An antibody Fv against 7,8-dihydroneopterin aldolase

A helical tyrosine with an aspartate on either side of it in the nearby sequence marked this site on 7,8-dihydroneopterin aldolase, a folate-pathway enzyme, here from a bacterium of the Terrabacteria group. All structures and binding effects described were computed, and none was measured in a laboratory.

Target sequence: MTDRIHIRDLVVRGIVGINPDERINPQEIVVNVTMWYDTQAAAKSDDIYDAINYASISQAIRAHISEPKADEAPLLIERMAAELVTLVFDVDPRIREVELSVAKTEAVTAVRAVDVTIKRSREEILGS

Starting Fv: VH: QVQLQQPGAELVKPGASVKLSCKASGYTSTNDYVHWVKQRPGRGLEWIGRIYAKNDNTKYNEKFKSKATLTVDKPSSTAYMQLSSLTSEDSAVYYCARIYITFETEEHYWGQGTTVTVSS VL: QAVVTQESALTTSPGETVTLTCRSSTGAVTAAHYANWVQEKPDHLFTGLIGGISNRNPGVPARFSGSLIGNKAALTITGAQTEDEAIYFCALHHNNHQVFGGGTKLTVL

Here is the predicted structure of the unmutated complex.
């Protein structure tokens, strides 16, 4: 199945990183999410309950990044990406596969962004 | 201000049918869902079914598929539920609930209920 | 099929914080269950409180909030008041159906 929905360039300020100033100062984090699911039911019904609620997913991602305090927030963007993938799968069981990137836009002088991108199926998360 | 109006009571004979109404006022959306719920003492709330006002698509609880028929009259903003082949088991209070939903919000509005009494 | 379970009764005092929970027999409650909460007061007066997990109906006091906690939907009343004594039902959207819990009777001293 190739049907998918994208959340593009979701901007959130949150705590991530190992440097002392990163542990106390929120920084800009940009998330991109692609979710594979069967869109046929929603296309036939025009019923909101048959669609993936991308606003709810965006809200969940934003809360996950912005609400943790320094002692709760991940050190690495790889950890944040893994947490967010699990969170996205937990929102809607109809999501079969997720590709998600976490970018730090303020991390390295003269670099636009440093990001990690991961792609996981639901089966991979269940088998871990 | 959203208000849902239902008749207070219906007295009906076994074997007959009754058509319950649910009229909305203060509400202009054509893309809402109208749900119907049965309440009997000690039995909690039972979901009967719902109708999607945009396209008249219905979903029913299996227990009520042969009992209830849901319709909407959009010009009058009135939803209907017809209950057929009434028995004493159908004596209950029946509520309509209208749901306004977008990806950003979900609001639920309940009617006052209609008490249906089936007696010989 | 799915069974939705709530506490049968809870007791609190004015000013206290109390949390009601809503559990599904099929597993964790997710955003796709669109958990909603309705309050029943005497004479069968039903008032919608929360829809879509956390969306407060217009006019519902801010002390009522909805969330997902641990695998359950939750209704939290922060600073309970005597008029909050009522029966609270949750419902989950499951497989194109609404499934109601048995209701929680909240007593406020």
């Amino acid at each position: 199945m190739t049907d998918r929905i994208h959340i593009r360039d979701l901007v959130v300020r949150g705590i991530v990183g190992i440097n002392p100033d990163e542990r106390i100062n929120p920084q800009e984090i940009v998330v991109n999410v692609t979710m594979w699911y069967d869109t046929q039911a929603a296309a036939k019904s025009d019923d909101i309950y048959d669609a993936i609620n991308y606003a709810s997913i965006s809200q969940a991602i934003r809360a996950h990044i912005s609400e943790p305090k320094a002692d709760e927030a991940p050190l690495l963007i790889e950890r944040m990406a893994a947490e967010l993938v699990t969170l996205v799968f937990d929102v809607d069981p109809r999501i079969r596969e997720v590709e998600l990137s976490v970018a730090k836009t303020e991390a390295v002088t003269a670099v636009r962004a440093v990001d990690v991108t991961i792609k996981r199926s639901r089966e991979e998360i269940l088998g871990s | 201000q959203v208000q849902l109006q239902q008749p207070g009571a219906e007295l009906v004979k076994p074997g007959a049918s009754v058509k319950l109404s649910c009229k909305a006022s203060g509400y202009t959306s054509t893309n809402d869902y109208v749900h119907w719920v049965k309440q009997r003492p000690g039995r909690g709330l039972e979901w009967i079914g719902r109708i999607y006002a945009k396209n008249d698509n219905t979903k029913y609880n299996e227990k009520f598929k042969s009992k209830a028929t849901l319709t909407v009259d959009k010009p009058s903003s009135t939803a209907y539920m017809q209950l057929s082949s009434l028995t004493s088991e159908d004596s209950a209070v029946y509520y309509c609930a209208r749901i306004y939903i977008t990806f950003e919000t979900e609001e639920h509005y309940w009617g006052q209920g209609t008490t249906v009494t089936v007696s010989s | 099929q799915a069974v939705v379970t709530q506490e049968s009764a809870l007791t609190t005092s004015p000013g206290e914080t109390v949390t009601l929970t809503c559990r599904s027999s099929t597993g964790a409650v997710t955003a796709a269950h669109y958990a909603n909460w309705v309050q029943e007061k005497p004479d069968h007066l039903f008032t919608g409180l929360i829809g879509g997990i956390s969306n407060r109906n217009p006019g519902v006091p801010a002390r009522f909030s909805g969330s997902l906690i641990g695998n359950k939907a939750a209704l939290t009343i922060t600073g309970a008041q005597t008029e909050d004594e009522a029966i609270y039902f949750c419902a989950l959207h499951h497989n194109n159906h609404q499934v109601f819990g048995g209701g929680t009777k909240l007593t406020v001293l």

Binder residues are labelled HC (heavy chain) or LC (light chain), and unlabelled residues belong to the target. Numbering is sequential along each chain and follows no antibody scheme.

In the starting model, that tyrosine, Tyr49, lay against HC Tyr33, HC Ile101, LC Tyr34 and LC His93. CDR-H2 faced Ser45, Asp46 and Asp47, CDR-H3 covered Ile48, Asn53 and Tyr54, and CDR-L1 reached Asp90 through Asp92. At each step a script made substitutions in the incumbent, the best design so far, and the variant was compared with it.

Step 1. LC Asn96His was predicted to enhance binding. The asparagine in CDR-L3 had only grazed Asp50, whereas the histidine hydrogen-bonded to it, probably because the ring placed a donor closer to the carboxylate. This variant became the incumbent.

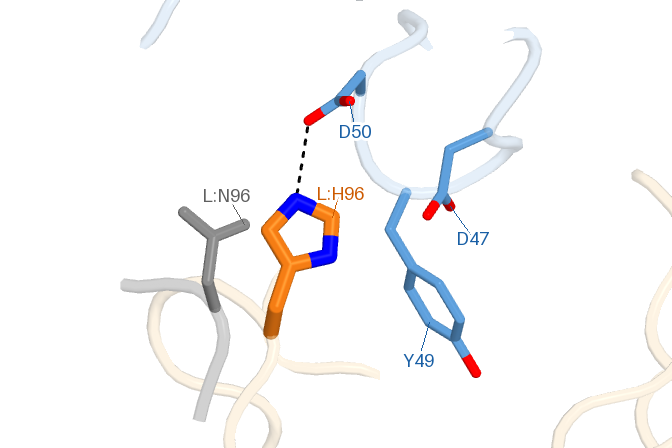
LC Asn96His near Asp47, Tyr49 and Asp50, with the old side chain in gray, the new one in orange and target residues in blue. Here and below, any dashes link polar atoms that lie close in one sampled model; the text follows the consensus of the predictions, so the two can differ.

Step 2. In the LC Tyr34Ile variant, predicted recognition of the target was poorer. Both side chains packed against Tyr49 from CDR-L1. Elsewhere, HC Phe103 gained a backbone hydrogen bond to Asn53, and LC Ala32 shifted from Asp92 to Pro93. These contacts did not clearly explain the decline, though a branched aliphatic group may have matched Tyr49 less well than a ring. LC Tyr34 stayed.

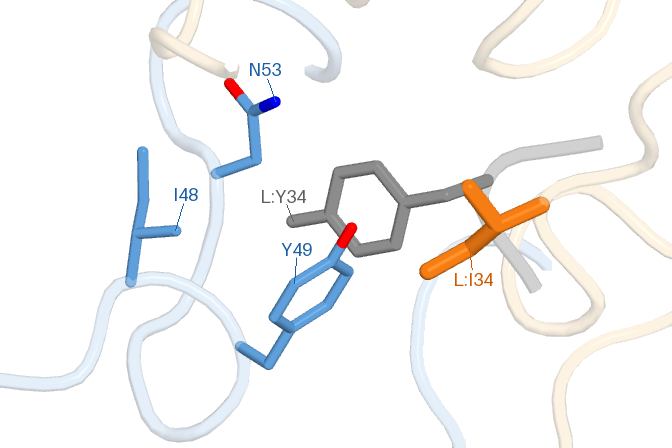
LC Tyr34Ile with Ile48, Tyr49 and Asn53.

Step 3. The computed verdict on HC Tyr33Asn with HC Tyr52Phe was much worse binding. In CDR-H1, HC Tyr33 had packed against Asp47, Ile48 and Tyr49 and hydrogen-bonded to Asp47 and the Ile48 backbone. Asparagine merely brushed Asp47 and Tyr49. In CDR-H2, phenylalanine lay against Asp46 and Asp47 but lacked the hydroxyl for the tyrosine's bond to the Asp46 backbone. Either loss, or both, could have been responsible, and the pair was discarded.

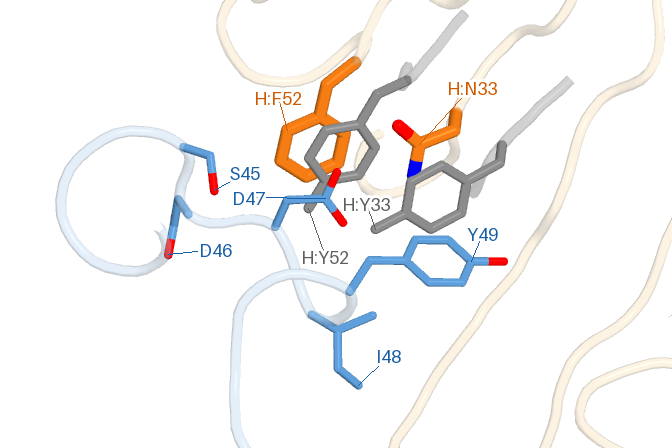
HC Tyr33Asn and HC Tyr52Phe beside the stretch from Ser45 to Tyr49.

Step 4. HC Tyr33Trp was predicted to reduce binding. Tryptophan still rested on Asp47 and Tyr49, but both hydrogen bonds and the packing against Ile48 were gone. The larger ring may have fitted this space poorly. The incumbent was unchanged.

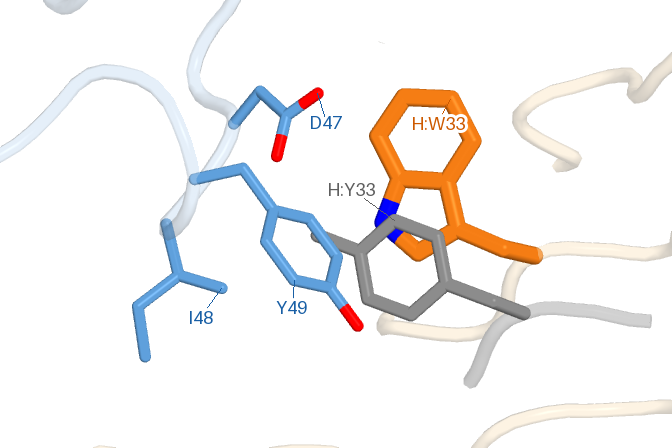
HC Tyr33Trp with Asp47, Ile48 and Tyr49.

Step 5. With HC Thr102Glu, modelled recognition was poorer. Old and new residues in CDR-H3 both made only marginal contact with Ile48, and the HC Phe103 backbone and LC Tyr34 gained hydrogen bonds to Asn53. The contacts therefore gave no explanation, although extra negative charge near an acidic site was a possible cost. The threonine was retained.

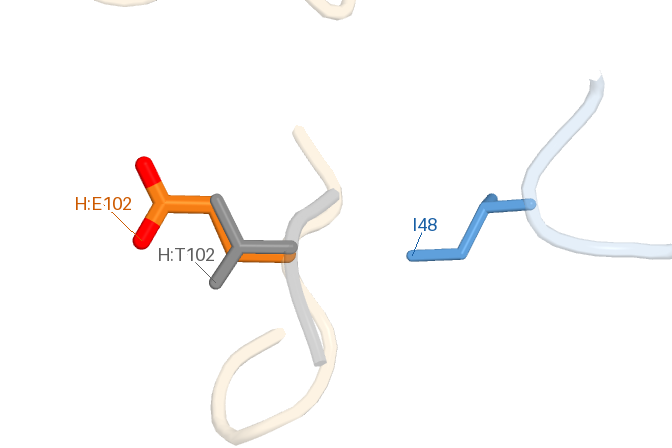
HC Thr102Glu next to Ile48.

Step 6. For HC Arg50Glu, the predicted verdict was weaker binding. The CDR-H2 arginine had formed a salt bridge with Asp47, and glutamate put a like charge there instead. HC Lys59 took up a bridge to Asp47, while HC Tyr52 lost its packing on that residue. The substitute bridge apparently could not offset the repulsion, and HC Arg50 stayed.

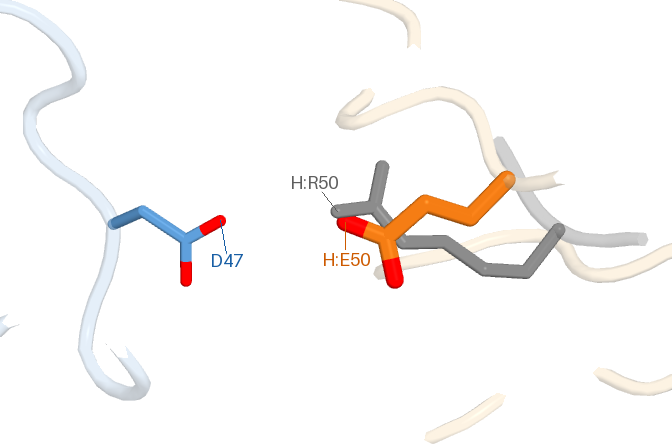
HC Arg50Glu facing Asp47.

Step 7. HC Tyr33Leu with HC Phe103Leu was predicted to reduce binding sharply. The tyrosine had covered Asp47 through Tyr49, and the CDR-H3 phenylalanine had packed against Ile48, Ala51, Asn53 and Tyr54. The variant could not be placed reliably on the target, so its contacts were unknown. Removing both rings around Ile48 may have left too little matching surface. Neither substitution was kept.

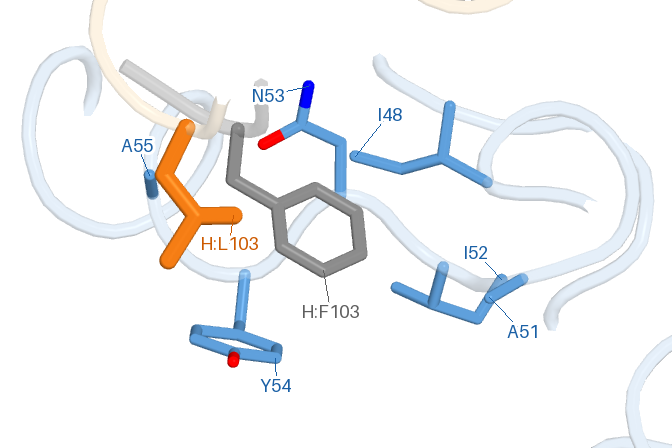
HC Phe103Leu with Ile48 and the stretch from Ala51 to Ala55.

Step 8. In the variant combining HC Tyr33Phe, HC Ile101Asp and LC Tyr34Ala, predicted recognition was far poorer. All three original residues had packed against Tyr49, and the two HC residues against Ile48 as well. No trustworthy binding arrangement emerged. Placing a carboxylate against nonpolar surface and removing the LC ring were plausible causes, but this step could not separate them. The incumbent stood.

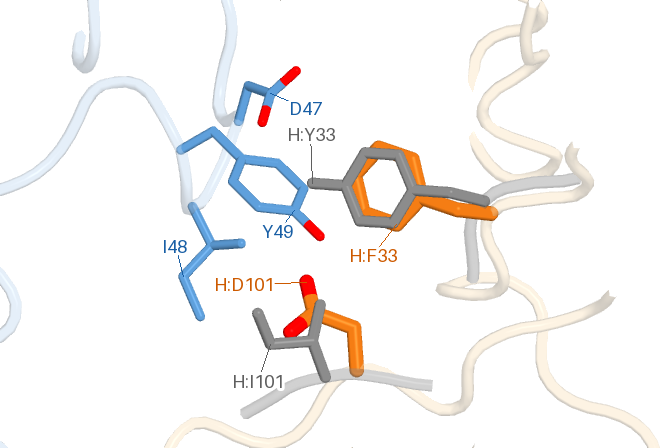
HC Tyr33Phe and HC Ile101Asp near Asp47, Ile48 and Tyr49, with the variant laid onto the incumbent's pose.

Step 9. The computed binding verdict for HC Phe103Tyr was roughly steady. Tyrosine kept the packing against Ile48, Asn53 and Tyr54 and exchanged Ala51 for Ala55, while HC Tyr52 added contact with Asp46. The ring seemed to do the work, with the hydroxyl finding no partner. The incumbent kept its phenylalanine.

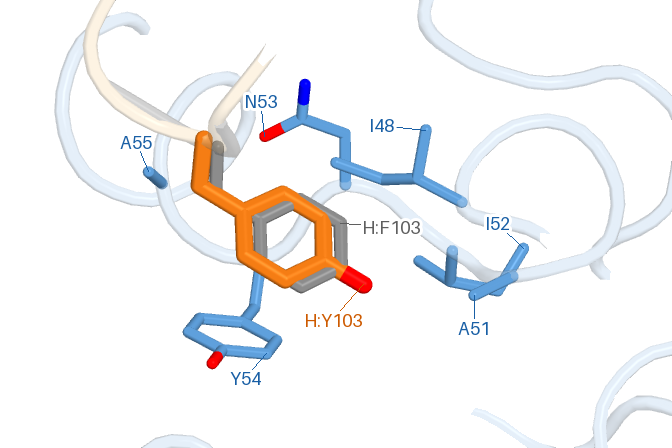
HC Phe103Tyr with Ile48, Ala51, Asn53, Tyr54 and Ala55.

Step 10. HC Tyr33Phe, alone this time, was predicted to do little to binding. Phenylalanine preserved the packing against Asp47, Ile48 and Tyr49 without either hydrogen bond, and HC Tyr52 again picked up Asp46. The hydroxyl thus appeared dispensable, which suggested that the collapse in step 8 required at least one of the other substitutions. The variant was not adopted.

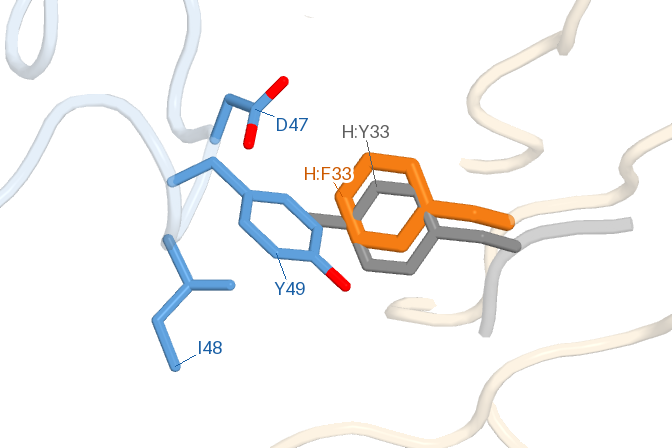
HC Tyr33Phe against Asp47, Ile48 and Tyr49.

Step 11. With HC Tyr33His, HC Tyr52Leu and LC His33Asn together, modelled recognition was poorer. The new histidine packed only against Tyr49. Leucine still met Asp47 but lost the bond to the Asp46 backbone, and neither residue at LC position 33 in CDR-L1 made steady contact. New hydrogen bonds from the HC Phe103 backbone to Asn53 and from HC Glu106 to Tyr49 apparently did not compensate. No single cause was isolated, and the set was dropped.

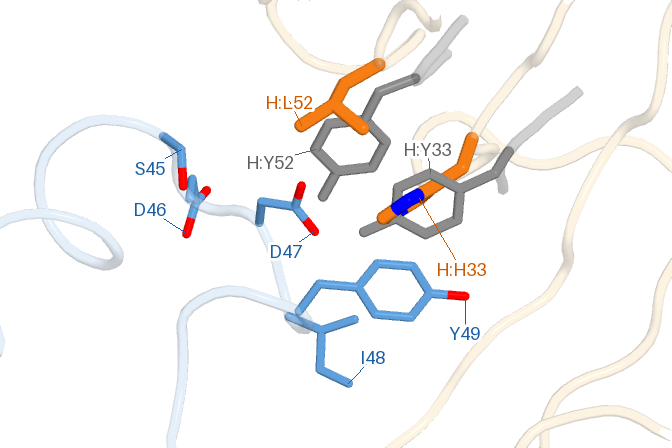
HC Tyr33His and HC Tyr52Leu alongside Ser45 through Tyr49.

Step 12. The predicted verdict on HC Tyr33His, HC Asn55Ser and LC His96Tyr was worse binding. Histidine kept a hydrogen bond to Asp47 and packing on Asp47 and Tyr49, but lost Ile48. The shorter serine in CDR-H2 gave up the bond to the Ser45 backbone. LC Tyr96 maintained the bond to Asp50 and added packing there, and HC Tyr52 gained Asp46. The HC losses may have outweighed these gains. The incumbent remained.

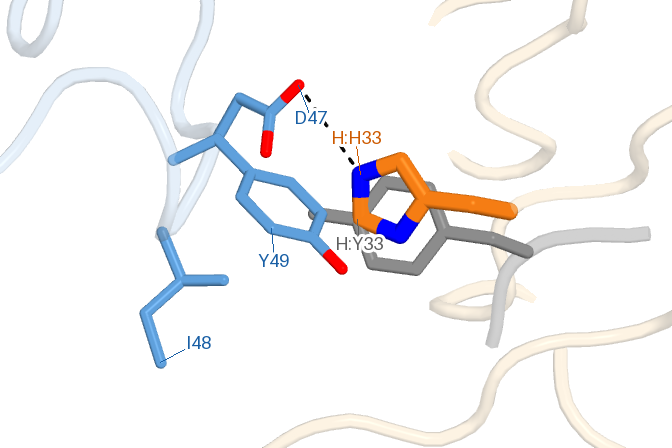
HC Tyr33His with Asp47, Ile48 and Tyr49.

Step 13. HC Ile99Val with LC Thr30Met was predicted to enhance binding. Valine in CDR-H3, like isoleucine, scarcely reached Tyr49. In CDR-L1, methionine traded the threonine's hydrogen bond to the Val91 backbone for packing across Asp90, Val91, Asp92 and Pro93, and the HC Phe103 backbone bonded to Asn53. Wider coverage by a long, flexible side chain was a plausible explanation, though neither substitution was tested alone. Both were carried forward.

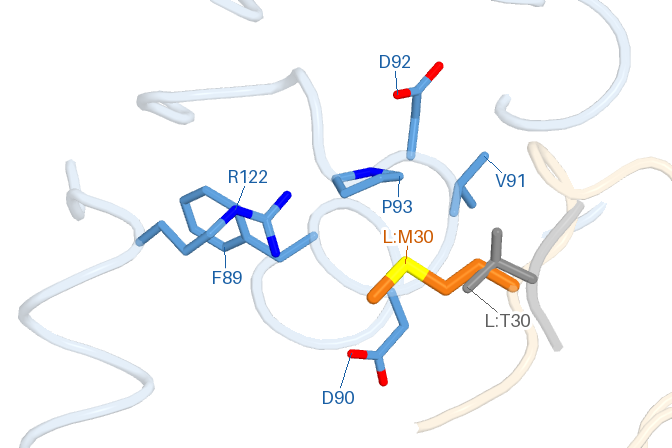
LC Thr30Met with Phe89 through Pro93 and Arg122.

Step 14. In the variant with HC Tyr33Asn, LC Ala31Met and LC Ile53Val, predicted recognition was better. Asparagine surrendered the tyrosine's bond to Asp47 and its packing on Asp47 through Tyr49, leaving only glancing contact. Methionine in CDR-L1 kept the alanine's backbone bond and packing with Val91, and LC position 53 in CDR-L2 had no steady contact before or after. Meanwhile, HC Glu106 in CDR-H3 gained packing and a hydrogen bond with Tyr49, and HC Tyr52 packed against Asp46. These gains may have offset the lost ring, but no substitution could be credited individually. Unlike step 3, this variant retained HC Tyr52, although other positions differed too. It became the incumbent.

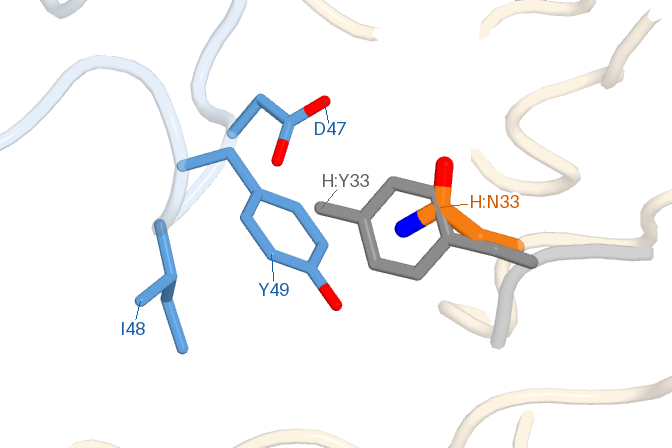
HC Tyr33Asn near Asp47, Ile48 and Tyr49.

The step 14 design was the best overall, with a confidently modelled interface and predicted binding far better than at the start. It carried HC Tyr33Asn and Ile99Val, and LC Thr30Met, Ala31Met, Ile53Val and Asn96His.

Final Fv: VH: QVQLQQPGAELVKPGASVKLSCKASGYTSTNDNVHWVKQRPGRGLEWIGRIYAKNDNTKYNEKFKSKATLTVDKPSSTAYMQLSSLTSEDSAVYYCARVYITFETEEHYWGQGTTVTVSS VL: QAVVTQESALTTSPGETVTLTCRSSTGAVMMAHYANWVQEKPDHLFTGLIGGVSNRNPGVPARFSGSLIGNKAALTITGAQTEDEAIYFCALHHNHHQVFGGGTKLTVL

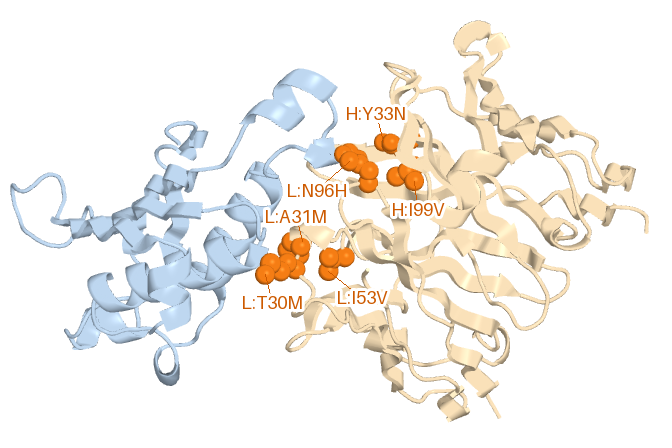
The final complex, with the target in pale blue, the binder in pale orange and side chains that differ from the start as orange spheres.

The predictions favored positive charge and hydrogen-bond donors along the target's acidic stretch: HC Arg50 at Asp47, HC Lys54 at Asp46, LC His96 at Asp50, and HC Tyr52 and HC Asn55 at the backbone of Asp46 and Ser45. Of these, only HC position 50 and LC position 96 were tested singly. Around Ile48, Tyr49 and Tyr54, they favored nonpolar and aromatic cover from HC Ile101, LC Tyr34 and either phenylalanine or tyrosine at HC position 103, with LC His93 and HC Glu106 also meeting Tyr49. At Asp90 through Pro93, the best design paired methionines at LC positions 30 and 31 with backbone bonds to Val91.

HC position 33 depended on context, accepting phenylalanine alone and asparagine in one combination, but not tryptophan. The predictions argued against acidic residues at HC positions 50 and 102, and probably 101, and against removing two interface rings at once.